# Tuning a minibinder against threonylcarbamoyl-AMP synthase

The starting design was a 64-residue minibinder that sat against threonylcarbamoyl-AMP synthase from Shewanella frigidimarina, mainly through its second helix and C-terminal tail.

Target: MLQLQPSAVATTIQQGGVIAYPTEAVFGLGCDPDNDSAIEKLLVVKQRPWQKGLILVASSFEQLLPYLDITQLTEQQLQFAQSKWPGPFTFVMPIQSHVSKLLCGEFDSIAVRVSAHPVVRELCDTLNKPLVSTSANLAGEQPVVDAQHIITDFSDKIDALILGKLGEQRQPSTIIDARSGQILRNGS

Starting binder: MPDLENDLKFADAMVVEEPDDDDDDYYIVTLLREKADPPEEKKYKVKKKDVKEVLQQWRFTDDH

On that helix, Phe60 nestled among the target's Ile55, Val92, Ala111 and Ile175. Binder Trp58 lay against target Gln51 and Lys52, while binder Arg59 reached target Phe107 and Ser109. The tail, Asp62 through His64, hydrogen-bonded to target residues including Ser135, Ser173 and Arg185.

Every structure and binding verdict here came from computation rather than measurement. Each round mutated the best design so far, the incumbent.

## Round 1: D62L and H64E

D62L with H64E was expected to weaken the complex. Binder Asp62 had hydrogen-bonded to target Asn137 and Gly140, and binder His64 had rested on target Val26. Leucine cannot make side-chain hydrogen bonds, but the variant could not be placed reliably, so that explanation stayed tentative. The starting design was retained.

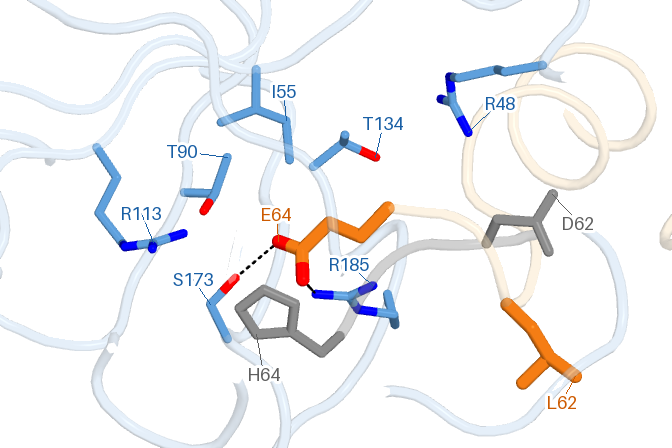
D62L and H64E near target Arg48, Ser173 and Arg185, with the old binder overlaid on the new pose (old side chains gray, new orange, target blue). The close-ups each come from a single predicted structure, whose polar contacts are dashed; the text goes by what most predictions agree on, which may be fewer bonds.

## Round 2: L32K and H64Y

For L32K with H64Y, the computed binding call was an improvement. Binder Tyr64 gave up histidine's contacts with target Val26, Ser173 and Arg185 and settled against target Ser135 and Pro143. Aromatic rings stack well on proline, and binder position 32 lay outside the interface, so tyrosine seemed the likelier contributor. Both mutations were kept.

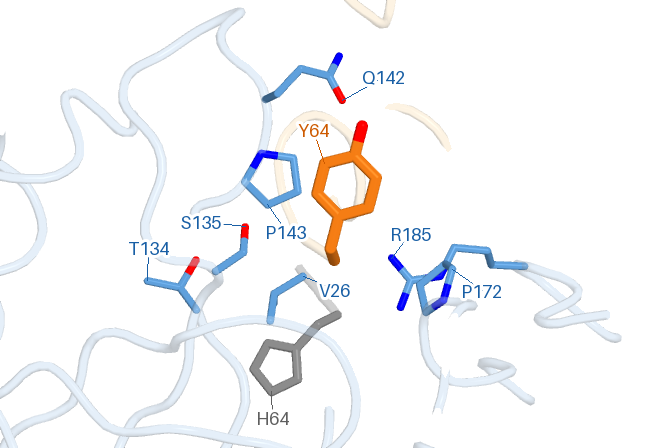
H64Y beside target Val26, Ser135 and Pro143.

## Round 3: K52Y and T61V

The prediction flagged K52Y with T61V as an affinity gain. Binder position 52, previously unengaged, now hydrogen-bonded to target Asp177 and leaned on target Leu184, a mixed patch that plausibly suited a hydroxyl-bearing ring. Binder Val61 lost threonine's hydrogen bonds to target Arg48 and Lys52, but binder Asp62 gained a salt bridge to that lysine. Both mutations carried forward.

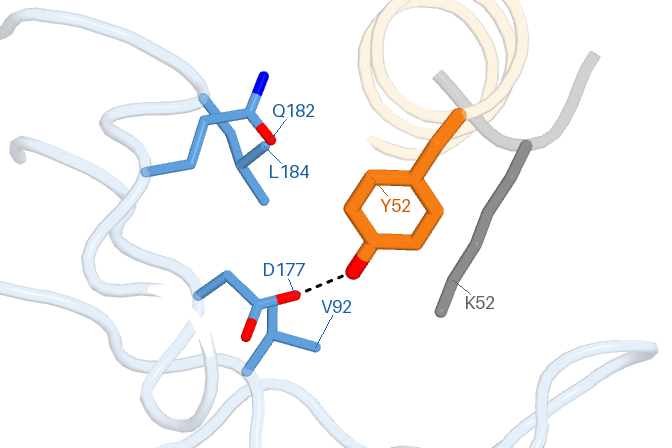
K52Y beside target Asp177, Gln182 and Leu184.

## Round 4: I28T, E53S and Q56M

Here was the deal with I28T, E53S and Q56M: predicted binding improved. Binder Met56 touched target Phe107 and Leu184 as glutamine had, perhaps matching those greasy side chains better. Binder position 53 still only grazed target Gln182, and position 28 made no lasting contact. All three joined the incumbent, their separate effects unresolved.

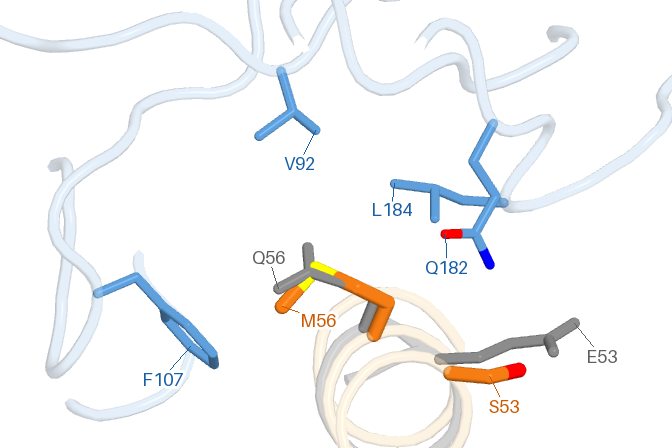
Q56M and E53S near target Phe107, Gln182 and Leu184.

## Round 5: E18D and Q57G

With E18D and Q57G installed, the binder was predicted to be roughly equivalent. Neither position engaged the target before or after, and even glycine, usually costly in a helix, appeared tolerated. The incumbent stayed.

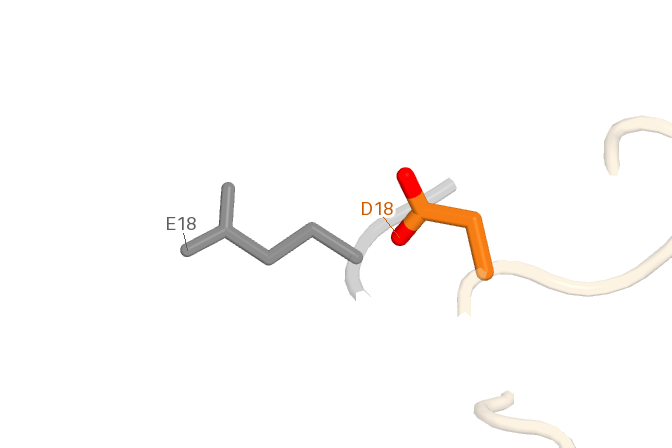
E18D, with no target residue near enough to draw.

## Round 6: Y52E and R59V

Y52E with R59V was expected to weaken the complex. Binder Glu52 lost tyrosine's hold on target Asp177 and Leu184, and may have been repelled by the aspartate. Binder Val59 still met target Phe107 but lacked arginine's hydrogen bonds to target Lys52 and Ser109. Both mutations were dropped.

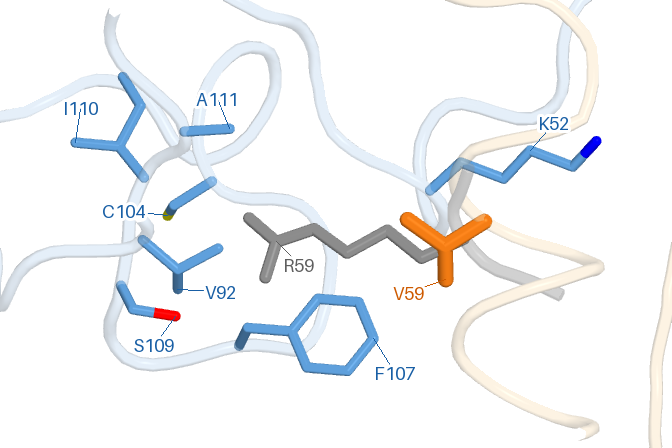
R59V near target Lys52, Phe107 and Ser109.

## Round 7: W58Y and D63T

For W58Y with D63T, the computed call was about unchanged. Binder Tyr58 stayed against target Lys52 but let go of Gln51. Binder Thr63 traded aspartate's salt bridge with target Arg48 and hydrogen bond to Thr134 for a new hydrogen bond to target Arg185, which may have compensated. Neither was adopted.

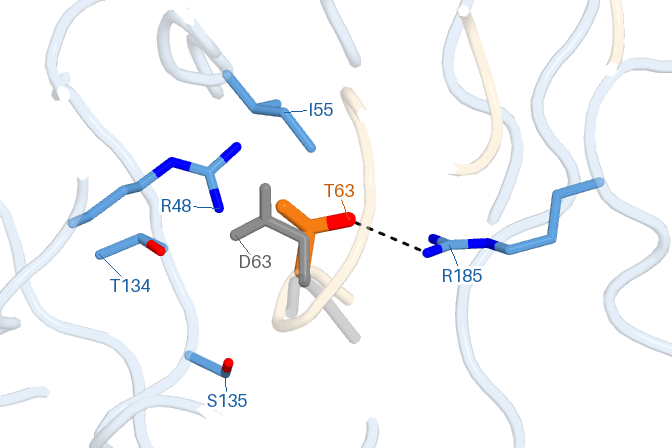
D63T near target Arg48, Thr134 and Arg185.

## Round 8: R59Q and D63N

R59Q with D63N was flagged for a large predicted affinity loss. Binder Gln59 no longer bonded to target Lys52 or Ser109, and binder Asn63 lost the links to target Arg48 and Thr134. The salt bridge from binder Asp62 also disappeared. Polarity alone apparently could not replace the original pair's charge and reach, and the incumbent stood.

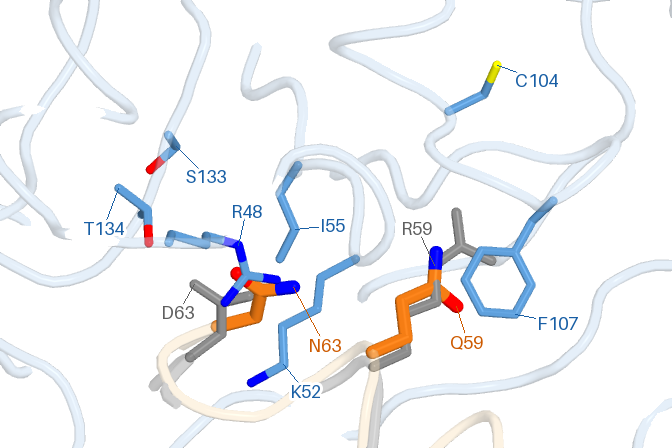
R59Q and D63N near target Arg48, Lys52, Phe107 and Thr134.

## Round 9: V51A and S53E

The story with V51A and S53E was about the same predicted binding. Binder position 51 stayed off the interface, and position 53 skimmed target Gln182 with either side chain. That suggested serine had mattered little in round 4. The incumbent was unchanged.

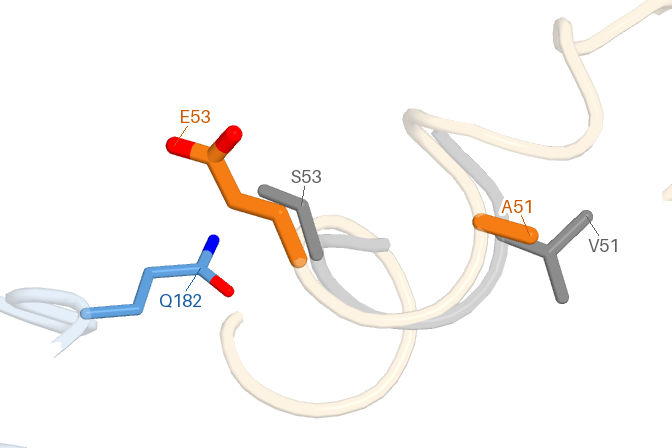
S53E and V51A, shown with target Gln182.

## Round 10: F10L and Y52H

With F10L and Y52H installed, the binder was modelled as inferior. Binder position 10 remained marginal near target Gly140. Binder His52 only brushed target Asp177 and Gln182, losing tyrosine's hydrogen bond and its packing on target Leu184, perhaps because the smaller ring fell short. Neither was kept.

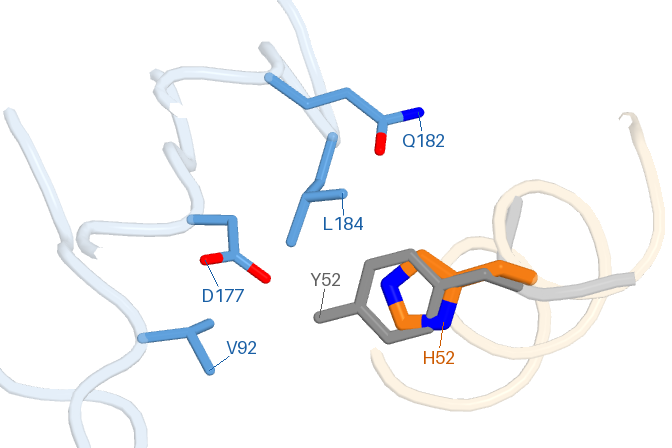
Y52H near target Asp177, Gln182 and Leu184.

## Round 11: E18P and K45R

E18P with K45R was expected to leave the complex essentially unchanged. These binder positions, in a loop and the third strand, had no persistent target partners in either form, which fitted the flat result. The incumbent remained.

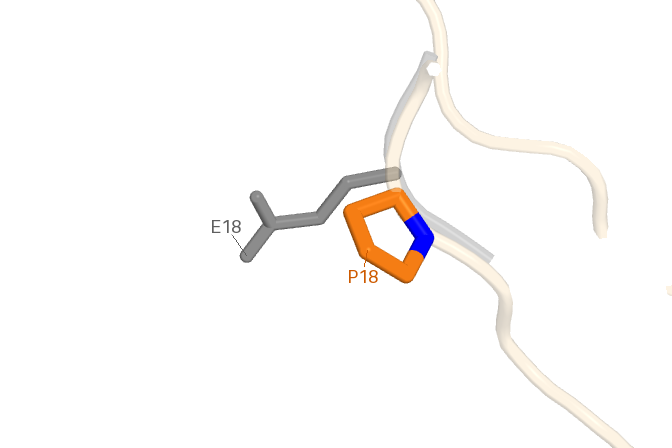
E18P, with no target residue within drawing range.

## Round 12: V61Y and Y64Q

For V61Y with Y64Q, the computed call was weaker binding. In the incumbent, Tyr64 lay among target Ala25, Val26, Pro143, Gln171 and Pro172. Glutamine kept some of that packing and added backbone hydrogen bonds, but lost Pro143, while binder Asp62 lost its salt bridge. Binder Tyr61 scarcely reached target Arg185 and probably offered little in return. The pair was discarded.

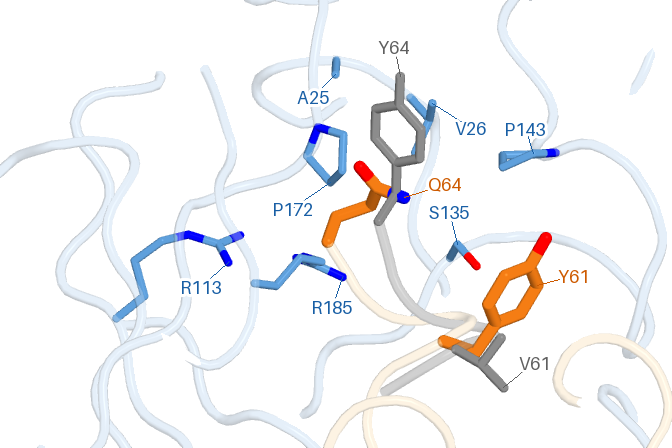
Y64Q and V61Y near target Val26, Pro143, Pro172 and Arg185.

## Round 13: F60W and D63W

The prediction flagged F60W with D63W as an affinity loss. Binder Trp60 left target Val92 and Ala111 for Leu184 and Arg185, as though too bulky for phenylalanine's pocket. Binder Trp63 found hydrophobic contacts but forfeited the salt bridge to target Arg48. Either change could have been responsible, and neither carried forward.

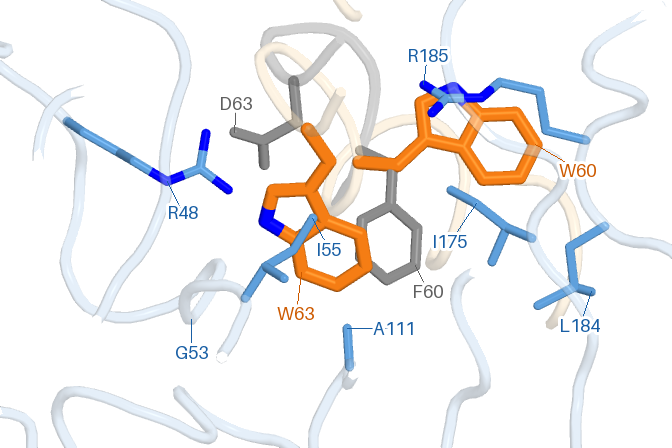
F60W and D63W near target Arg48, Ile55, Ala111 and Ile175.

## Round 14: M14Y and Y64L

Here was the deal with M14Y and Y64L: predicted binding worsened. Binder Tyr14 gained a hydrogen bond to target Glu106. Binder Leu64, however, sat against target Val26, Thr134 and Ser135 and missed the prolines that tyrosine had reached, a loss that seemingly outweighed the new bond. The incumbent held.

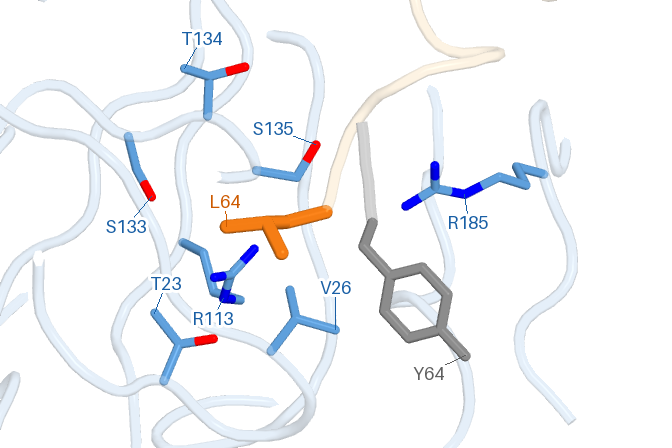
Y64L near target Val26, Thr134 and Ser135.

## Round 15: S53Y, W58Q and R59E

With S53Y, W58Q and R59E installed, the binder was predicted to be far inferior. No dependable pose emerged, so the new contacts were unknown. Plausible causes included removing the ring that had covered target Gln51 and Lys52, and replacing arginine's hydrogen-bond donors with an acid. All three were rejected.

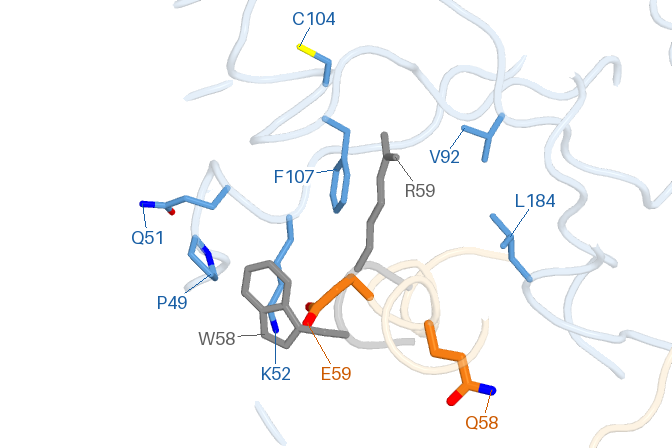
R59E and W58Q near target Gln51, Lys52 and Phe107.

## Round 16: Y52K and Y64I

Y52K with Y64I was expected to weaken the complex. The binder's restored Lys52 formed a salt bridge with target Asp177 but did not cover target Leu184. Binder Ile64, like leucine, missed target Pro143 and Pro172. A charge pair and aliphatic packing apparently could not replace the two tyrosines, which stayed.

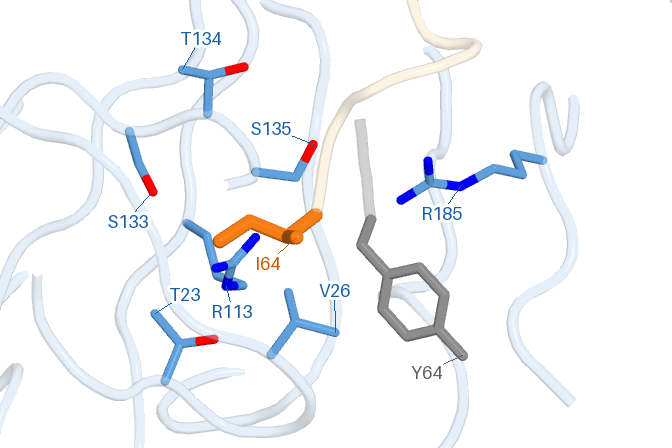
Y64I near target Thr23, Val26 and Ser135.

## Round 17: W58F and Y64I

For W58F with Y64I, the computed call was much weaker binding. Binder Phe58 held target Lys52 but lost Gln51, and binder Ile64 again missed the target's prolines. The contacts did not explain the size of the drop, since round 7 had also lost target Gln51. The incumbent stayed.

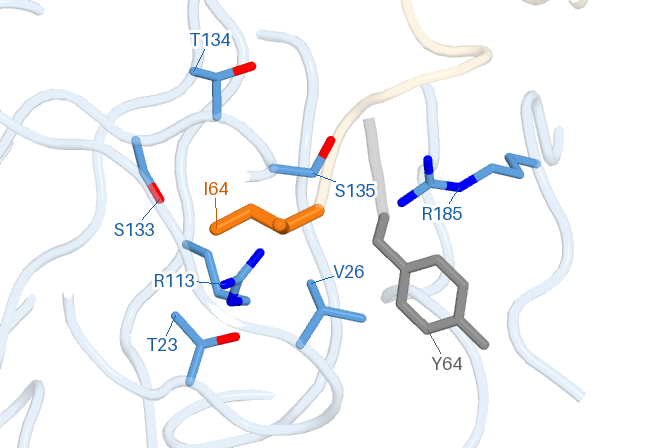
Y64I near target Val26, Ser133 and Thr134.

## Round 18: M14I and E18D

M14I with E18D was flagged for a slight predicted affinity gain. Binder Ile14 lost methionine's glancing contact with target Glu106, and binder Asp18 stayed clear of the target. The contacts offered no explanation, though isoleucine generally suits a strand like this one. Both mutations were kept.

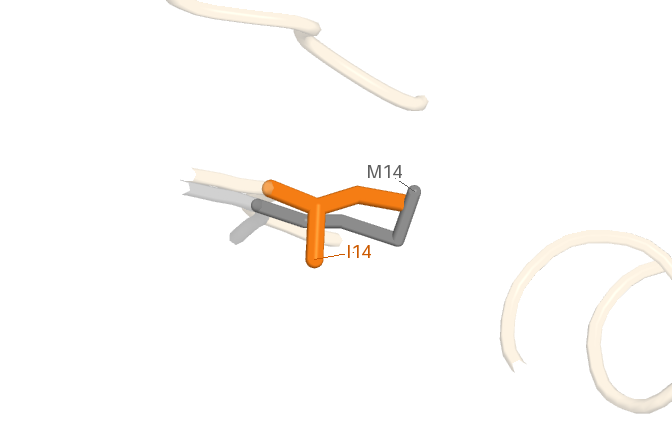
M14I, with no target residue close enough to show.

## The final design

The overall best came from round 18 and carried M14I, E18D, I28T, L32K, K52Y, E53S, Q56M, T61V and H64Y. It was predicted to bind far better than the start, with moderate confidence in the modelled interface.

Final binder: MPDLENDLKFADAIVVEDPDDDDDDYYTVTLKREKADPPEEKKYKVKKKDVYSVLMQWRFVDDY

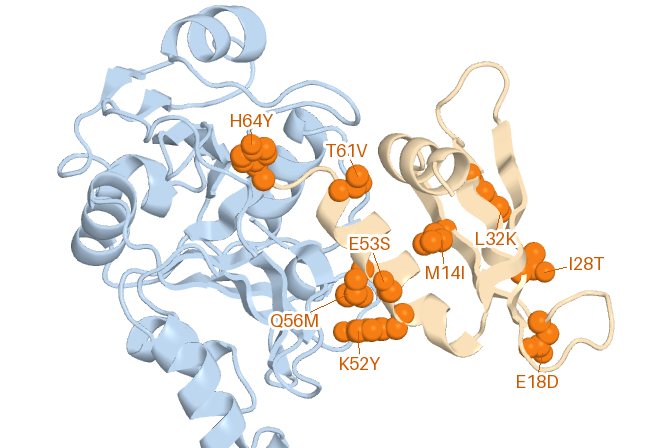
The final complex, with the target pale blue, the binder pale orange and the mutated side chains as orange spheres.

## What this target wanted

Along the binder's second helix, the predictions favored Tyr52 spanning target Asp177 and Leu184, Met56 against target Phe107, and an aromatic at 58 over target Lys52. They also favored binder Arg59 as a long hydrogen-bond donor to target Ser109, and binder Phe60 in the target's Val92, Ala111 and Ile175 pocket.

In the tail, they favored acids at 62 and 63, facing target Lys52 and Arg48, although binder Thr63 was tolerated alongside Tyr58. Tyrosine was preferred at 64, where it reached target Pro143 and Pro172. Every later replacement there also cost binder Asp62 its salt bridge.

Because mutations came in groups, the things to avoid were inferences: replacing Tyr52, Arg59 or Tyr64, stripping the acid from 62, or crowding 60 and 63 with tryptophan. Rounds confined to positions outside this binding face changed predicted binding little.